# A nanobody against a helical face of a phosphopantetheine-binding protein

The site on this alphaproteobacterial phosphopantetheine-binding protein poses a mixed chemical problem. Leucine, isoleucine and methionine side chains lie among acidic residues and lysines, so a binder has to cover nonpolar surface without stranding the charges beside it. All structures and outcomes here are computed, and the verdicts reflect predicted interface scores, with no affinity measured.

The target sequence: MTTSSASLPDKATLWAEIRGCIDKVIPTMADVSITLETDLSSLGITSIEMITVIFEIEELYDIVIVDSGLDVFDTPDELVDIVLMLLSKKEAA

The starting nanobody: EVQLVESGGGLVQAGGSLRLSCVASGIILSLRVMAWYRQPPGNERDWVATIVGKFTDYADSVKGRFTVSRDNAKNTLYLQMNSLEPEDTATYYCWDFNSRIWGQGTLVTVSS

Predicted starting complex, target first:
Amino acid sequence: MTTSSASLPDKATLWAEIRGCIDKVIPTMADVSITLETDLSSLGITSIEMITVIFEIEELYDIVIVDSGLDVFDTPDELVDIVLMLLSKKEAA
Amino acid sequence: EVQLVESGGGLVQAGGSLRLSCVASGIILSLRVMAWYRQPPGNERDWVATIVGKFTDYADSVKGRFTVSRDNAKNTLYLQMNSLEPEDTATYYCWDFNSRIWGQGTLVTVSS
């Protein structure tokens, strides 16, 4: 619901959109159970696949994650938090 | 309804320390992008610090002196202020980026 009181997406909404980026880049992930606590390194995602996913996220939200100092994460929860931090900096600017 | 209540402000000598608290109701702080802002007398509100998850960020003017943190069990956001300077004199507010609600503020006065 896009009311006058909301400016940042909640974590569930943001994770759903990021999950979409993962599924787009790595279609075989669509059937894999991934929770906010899942160690992403355990999923067999290659370095090329992961950076491609990050670029998709950067395009989707018009943010810069690579070279931000915030590009180290182990779990989807941490990735979502990085995106939230970067979005909040855009809004505060 | 969302409510944010700041406390811990007061009068302190330059070089001193204070810890501010922001108790929240109606939201779960650990799930939110939370920030501290301050409004010096006669000036606009300035951003101080942001916390989301384990990540924190600070304005250059406070970096190394201020630390934002939270206690999830108490649903409370903290701002630890060390090495206070007269320029830190302001009313301090906590802020939830999603609900866009301010607290009433807590006044910090730093004397030389």

Both chains are numbered sequentially, without an antibody numbering scheme. At the outset, the nanobody's CDR2 lies against the target helix running from E78 to K89, while CDR1 and CDR3 reach the target's L8 and the helix's far end. Each variant is built on the best design so far, the template, and compared with it.

## CDR2 and the target helix

The first variant changes G to S at position 53 and R to D at position 100, and is far inferior by the score. No reliable pose emerges. In the template, G53 of CDR2 grazes the target's D81, and R100 of CDR3 lies against the target's S7 and pairs with its E91. Aspartate would face that glutamate with a like charge, although serine could also crowd the space glycine leaves.

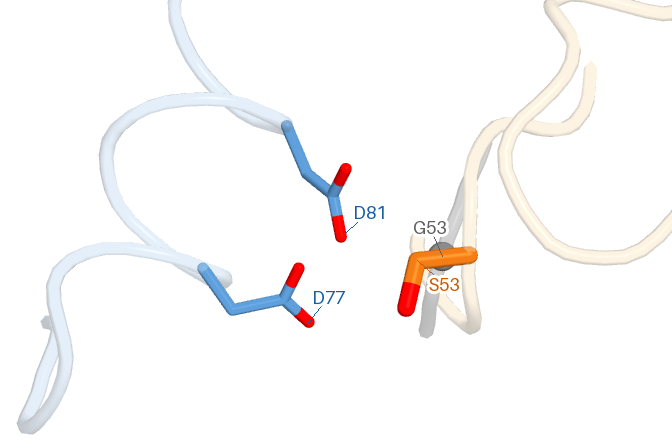
G to S at position 53, overlaid on the template's pose near target D77 and D81, with the old side chain gray, the new one orange and target residues blue. Each close-up shows one of several predicted models, with close polar atoms joined by dashes; the discussion ignores those that don't recur across predictions.

Changing V to T at position 52 and T to D at position 56 is predicted to destabilize the complex greatly. The binder's V52 sits on the target's D81, L84 and M85, while T56 only brushes M85. Threonine keeps valine's shape but brings a hydroxyl to a largely nonpolar patch, a possible cost, though the variant cannot be placed with confidence.

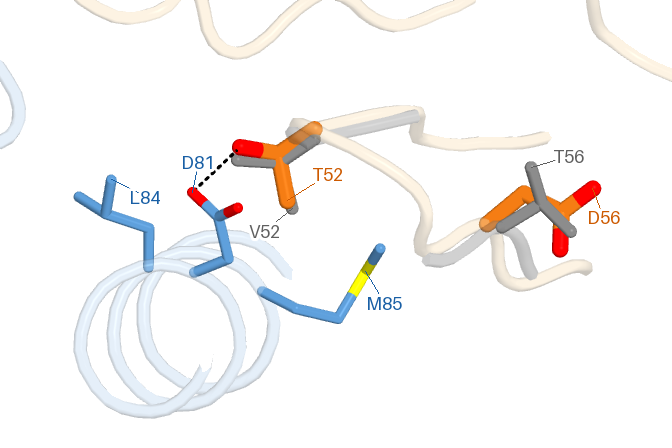
V to T at position 52 and T to D at position 56, with target D81, L84 and M85.

With V to E at position 52 and F to T at position 97, the variant is much inferior by the score and has no dependable pose. Glutamate would put an acid beside the target's D81. Threonine in CDR3 removes the ring that spans the target's L8, S88 and E91. Either could be enough.

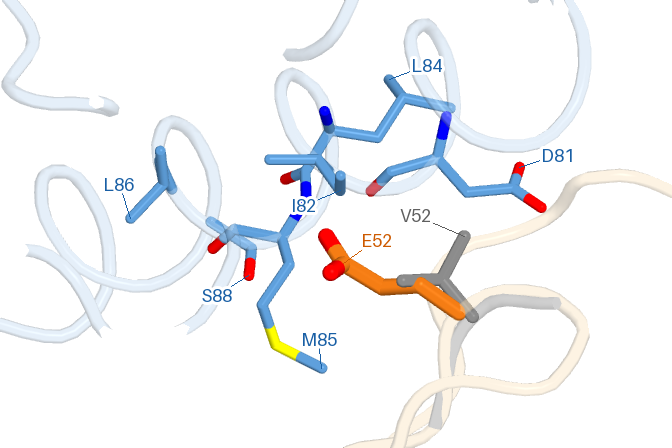
V to E at position 52, overlaid on the template's pose near target D81, L84 and M85.

Next come F to T at position 55 and F to M at position 97, and the predicted destabilization is large. The binder's F55 covers the target's L70, E78, D81 and I82, more than threonine is likely to reach. Methionine stays hydrophobic but lacks the flat face of F97. Without a trustworthy pose, the two losses cannot be separated.

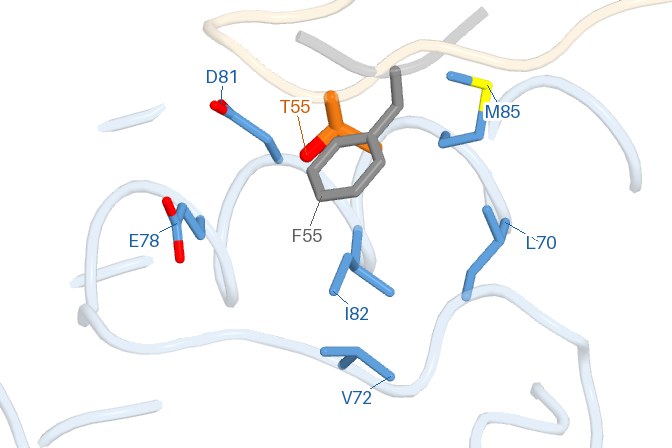
F to T at position 55, with target L70, E78, D81 and I82.

A variant with L to Q at position 31 and V to H at position 52 is also far inferior by the score, its pose uncertain. L31 of CDR1 makes only glancing contact with the target's K11. Histidine is bulkier and more polar than valine and may fit poorly against the target's L84 and M85.

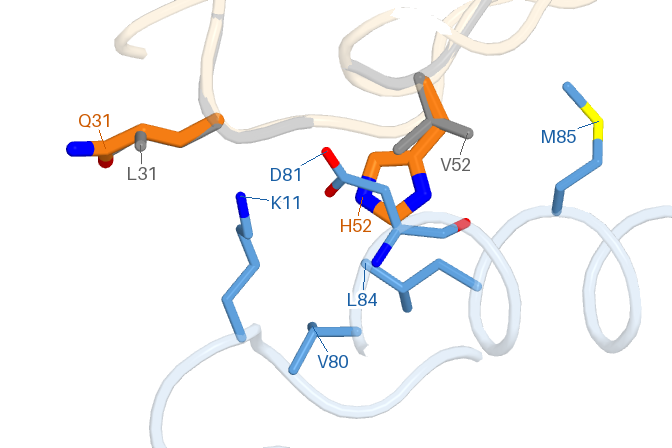
L to Q at position 31 and V to H at position 52, overlaid on the template's pose near target K11, L84 and M85.

## CDR1 and the neighboring loops

Substituting L to V at position 29 and R to Y at position 32 leaves the score essentially unchanged. Neither original CDR1 residue has a steady target contact, nor does V29. Y32 hydrogen bonds to the target's K11 and D81 and rests against both and L84, but the binder's N98 loses its hydrogen bond to the target's L8 backbone. Gain and loss may cancel, and the template stays.

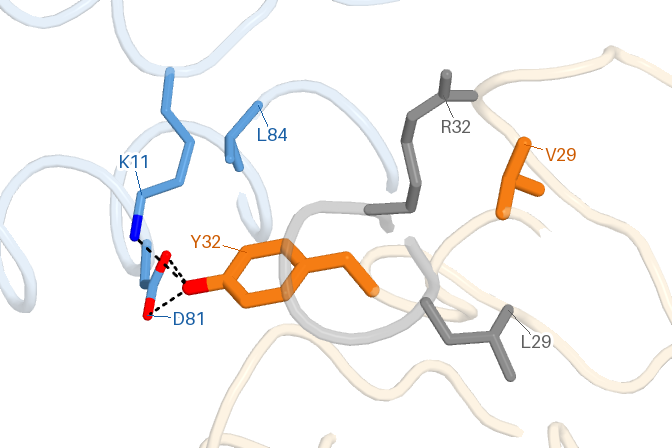
R to Y at position 32 and L to V at position 29, with target K11, D81 and L84.

G to S at position 53, now paired with N to D at position 98, is predicted to destabilize the complex severely. No convincing pose is found. Aspartate lacks the amide donor that N98 can offer the target's L8 backbone. Both variants carrying S53 fare badly, but each also introduces an acid into CDR3, so the cause remains open.

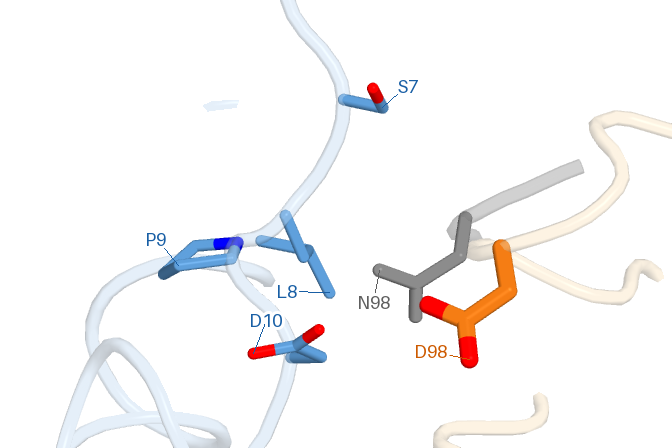
N to D at position 98, with target S7, L8, P9 and D10.

V to T at position 33 with S to N at position 99 is about level with the template by the score, and is not kept. V33 of CDR1 touches the target's L8 and L84, whereas threonine retains only L8. Position 99 has no lasting contact either way. The binder's N98 again loses its hydrogen bond, which thus seems dispensable.

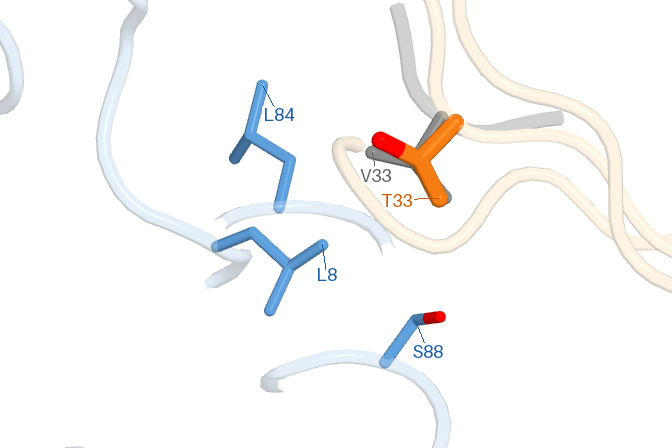
V to T at position 33, with target L8, L84 and S88.

Combining V to T at position 33 with K to R at position 54 is predicted to stabilize the complex. Arginine keeps the lysine's packing and salt bridge with the target's E78 and adds a hydrogen bond to the target's V72 backbone, as a guanidinium with several donors can. The binder's R100 gains packing and a backbone hydrogen bond at the target's A6, T33 touches only L8, and the N98 bond goes. The arginine's extra bond is a plausible contributor, but neither substitution is tested alone. Both enter the template.

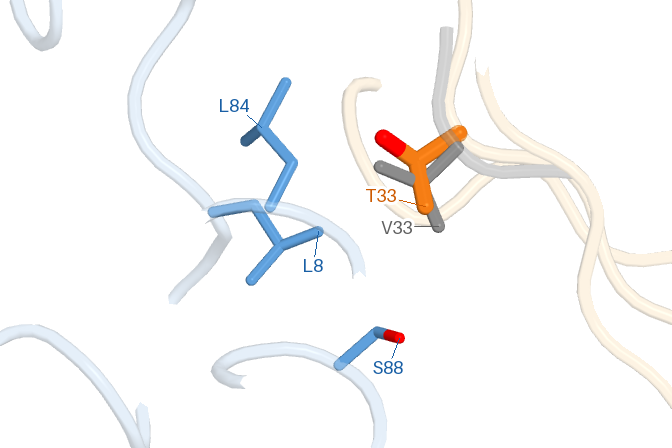
V to T at position 33, shown with target L8, L84 and S88.

On this template, T to Y at position 33 and T to R at position 56 prove far inferior by the score. The binder's T33 rests on the target's L8, and T56 hardly reaches the target's M85. Both replacements are much larger, so crowding is possible, but there is no secure pose to check.

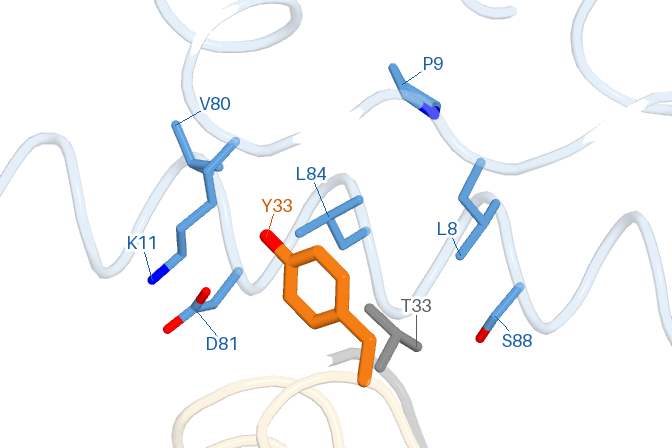
T to Y at position 33, overlaid on the template's pose near target L8, K11 and L84.

## CDR3, CDR2 and the ends of the helix

For F to I at position 97 and N to M at position 98, the prediction is strong destabilization, with no settled pose. The binder's N98 now only skims the target's S7 through D10, whereas F97 lies across L8, S88 and E91. A branched isoleucine may not reproduce that broad contact.

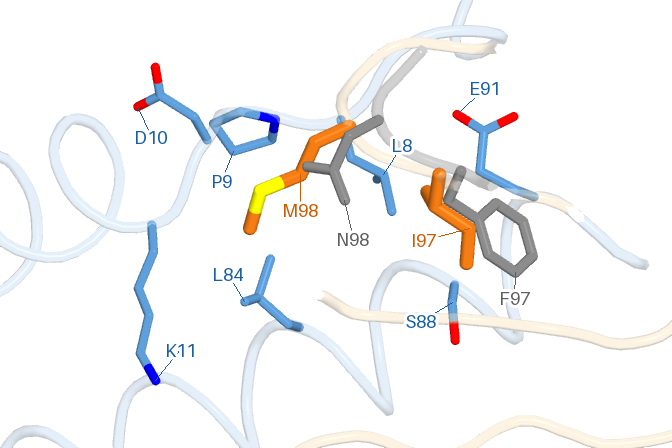
F to I at position 97 and N to M at position 98, with target L8, P9, S88 and E91.

The variant with R to N at position 54 and N to S at position 98 is inferior by the score. S98 makes a backbone hydrogen bond with the target's S7. The shorter, neutral N54, however, holds no steady contact, giving up the links to the target's E78 and V72, and the binder's F55 also slips off E78. These losses probably outweigh the new bond.

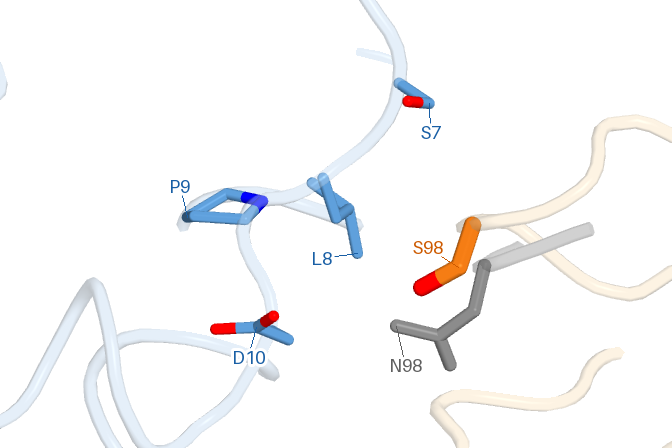
N to S at position 98, with target S7, L8, P9 and D10.

T to I at position 50 and D to E at position 57 are together predicted to stabilize the complex greatly. In CDR2, T50 touches only the target's M85, while isoleucine extends to S88 and K89. Glutamate preserves the aspartate's M85 contact and K89 salt bridge and adds packing on the target's L70 and K89. The binder's framework W47 also meets K89. The longer side chains appear to cover more nonpolar surface while keeping the charge paired, and both are carried forward, their separate shares unknown.

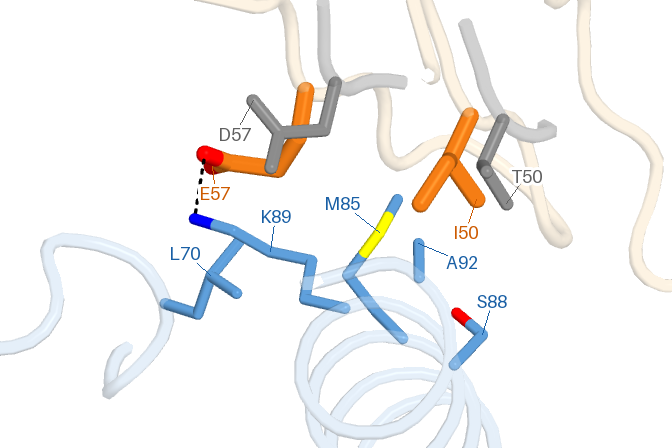
T to I at position 50 and D to E at position 57, with target L70, M85, S88 and K89.

T to P at position 33 with F to W at position 97 is far inferior to this new template by the score. Proline still touches the target's L8. Tryptophan keeps the phenylalanine's contacts, reaches the target's A92 and hydrogen bonds to its E91, while the binder's F55 loses the target's L70. These contacts hardly explain so large a drop; proline may strain CDR1, or the larger ring may shift the binder.

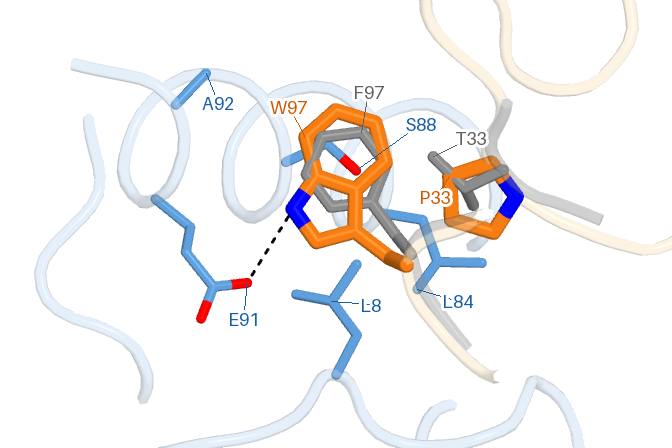
F to W at position 97 and T to P at position 33, with target L8, S88, E91 and A92.

Changing E to V at position 57 and N to L at position 98 brings a large predicted destabilization and leaves the pose unresolved. Valine cannot form the salt bridge with the target's K89 and has less reach toward L70. The binder's N98 has only a faint contact with the target's S7 to lose, though leucine could disturb its loop.

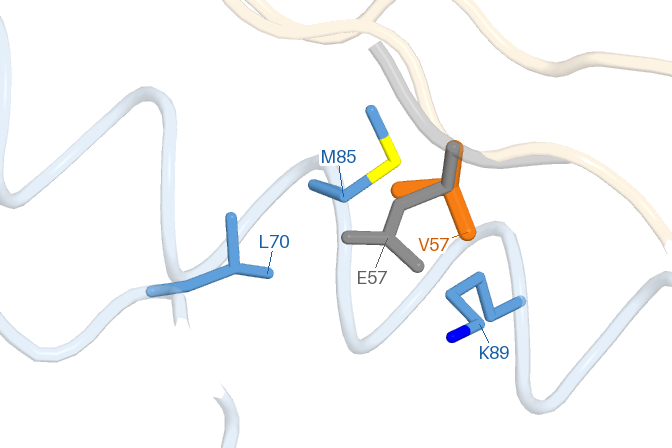
E to V at position 57, overlaid on the template's pose near target L70, M85 and K89.

R to Y at position 54 and F to Y at position 97 give a variant much inferior by the score, with no credible pose. The first removes the positive charge facing the target's E78. The second adds only a hydroxyl, for which there may be no room near the target's L8, S88 and E91.

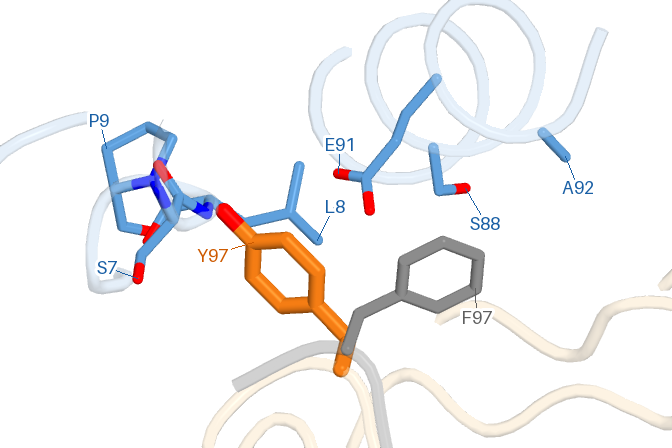
F to Y at position 97, overlaid on the template's pose near target L8, S88 and E91.

Replacing F to L at position 55 and F to L at position 97 is predicted to destabilize the complex sharply. Leucine preserves hydrophobicity but offers less surface to the target's L70 and I82 at one end and L8 at the other. The model finds no firm pose, suggesting that ring shape matters at one position or both.

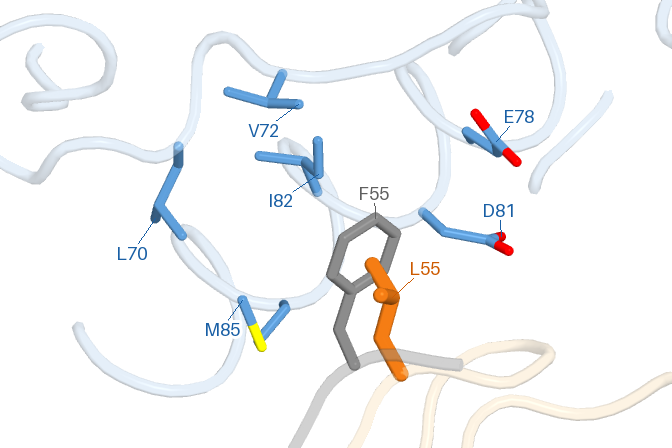
F to L at position 55, with target L70, E78, D81 and I82.

With T to N at position 33 and F to P at position 97, the variant is far inferior by the score and cannot be reliably positioned. Both substitutions alter binder side chains that rest on the target's L8. Asparagine is a poor partner for leucine, and proline removes the aromatic ring while constraining the CDR3 backbone.

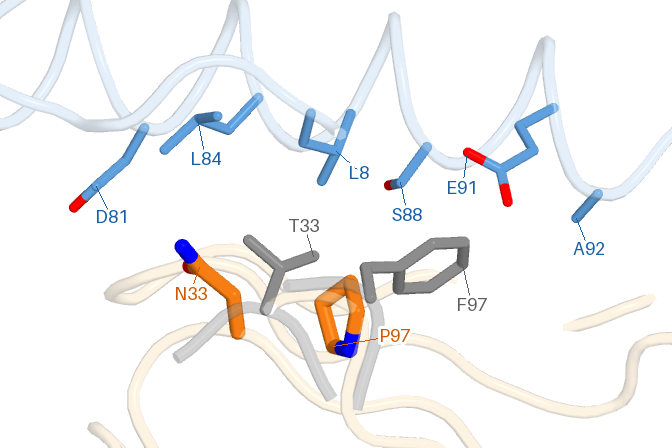
T to N at position 33 and F to P at position 97, overlaid on the template's pose near target L8, L84, S88 and E91.

## The interface as a whole

The best design carries V to T at position 33, T to I at position 50, K to R at position 54 and D to E at position 57. It is far superior to the start by the score, and its interface is predicted with confidence.

Its sequence: EVQLVESGGGLVQAGGSLRLSCVASGIILSLRTMAWYRQPPGNERDWVAIIVGRFTEYADSVKGRFTVSRDNAKNTLYLQMNSLEPEDTATYYCWDFNSRIWGQGTLVTVSS

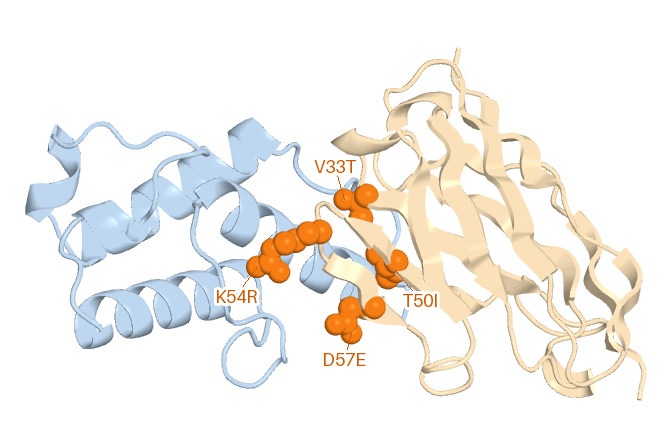
The whole final complex, with the target pale blue, the binder pale orange and the side chains that differ from the start as orange spheres.

The predictions favor a nonpolar center bordered by matched charges. The binder's I50 and V52 cover the helix around the target's L84, M85 and S88, with W47 against its K89 and A92. Phenylalanine is favored at binder positions 55, over the target's L70 and I82, and 97, over its L8. A small side chain, valine or threonine, suits binder position 33. Around these, long charged side chains pair binder R54 with target E78, binder E57 with target K89, and binder R100 with target E91.

The predictions argue against polar residues at binder position 52, replacing either phenylalanine, removing those charge pairs and, more tentatively, replacing G53. Because every variant carries two substitutions, these are patterns across pairs, and no single position is shown to be essential.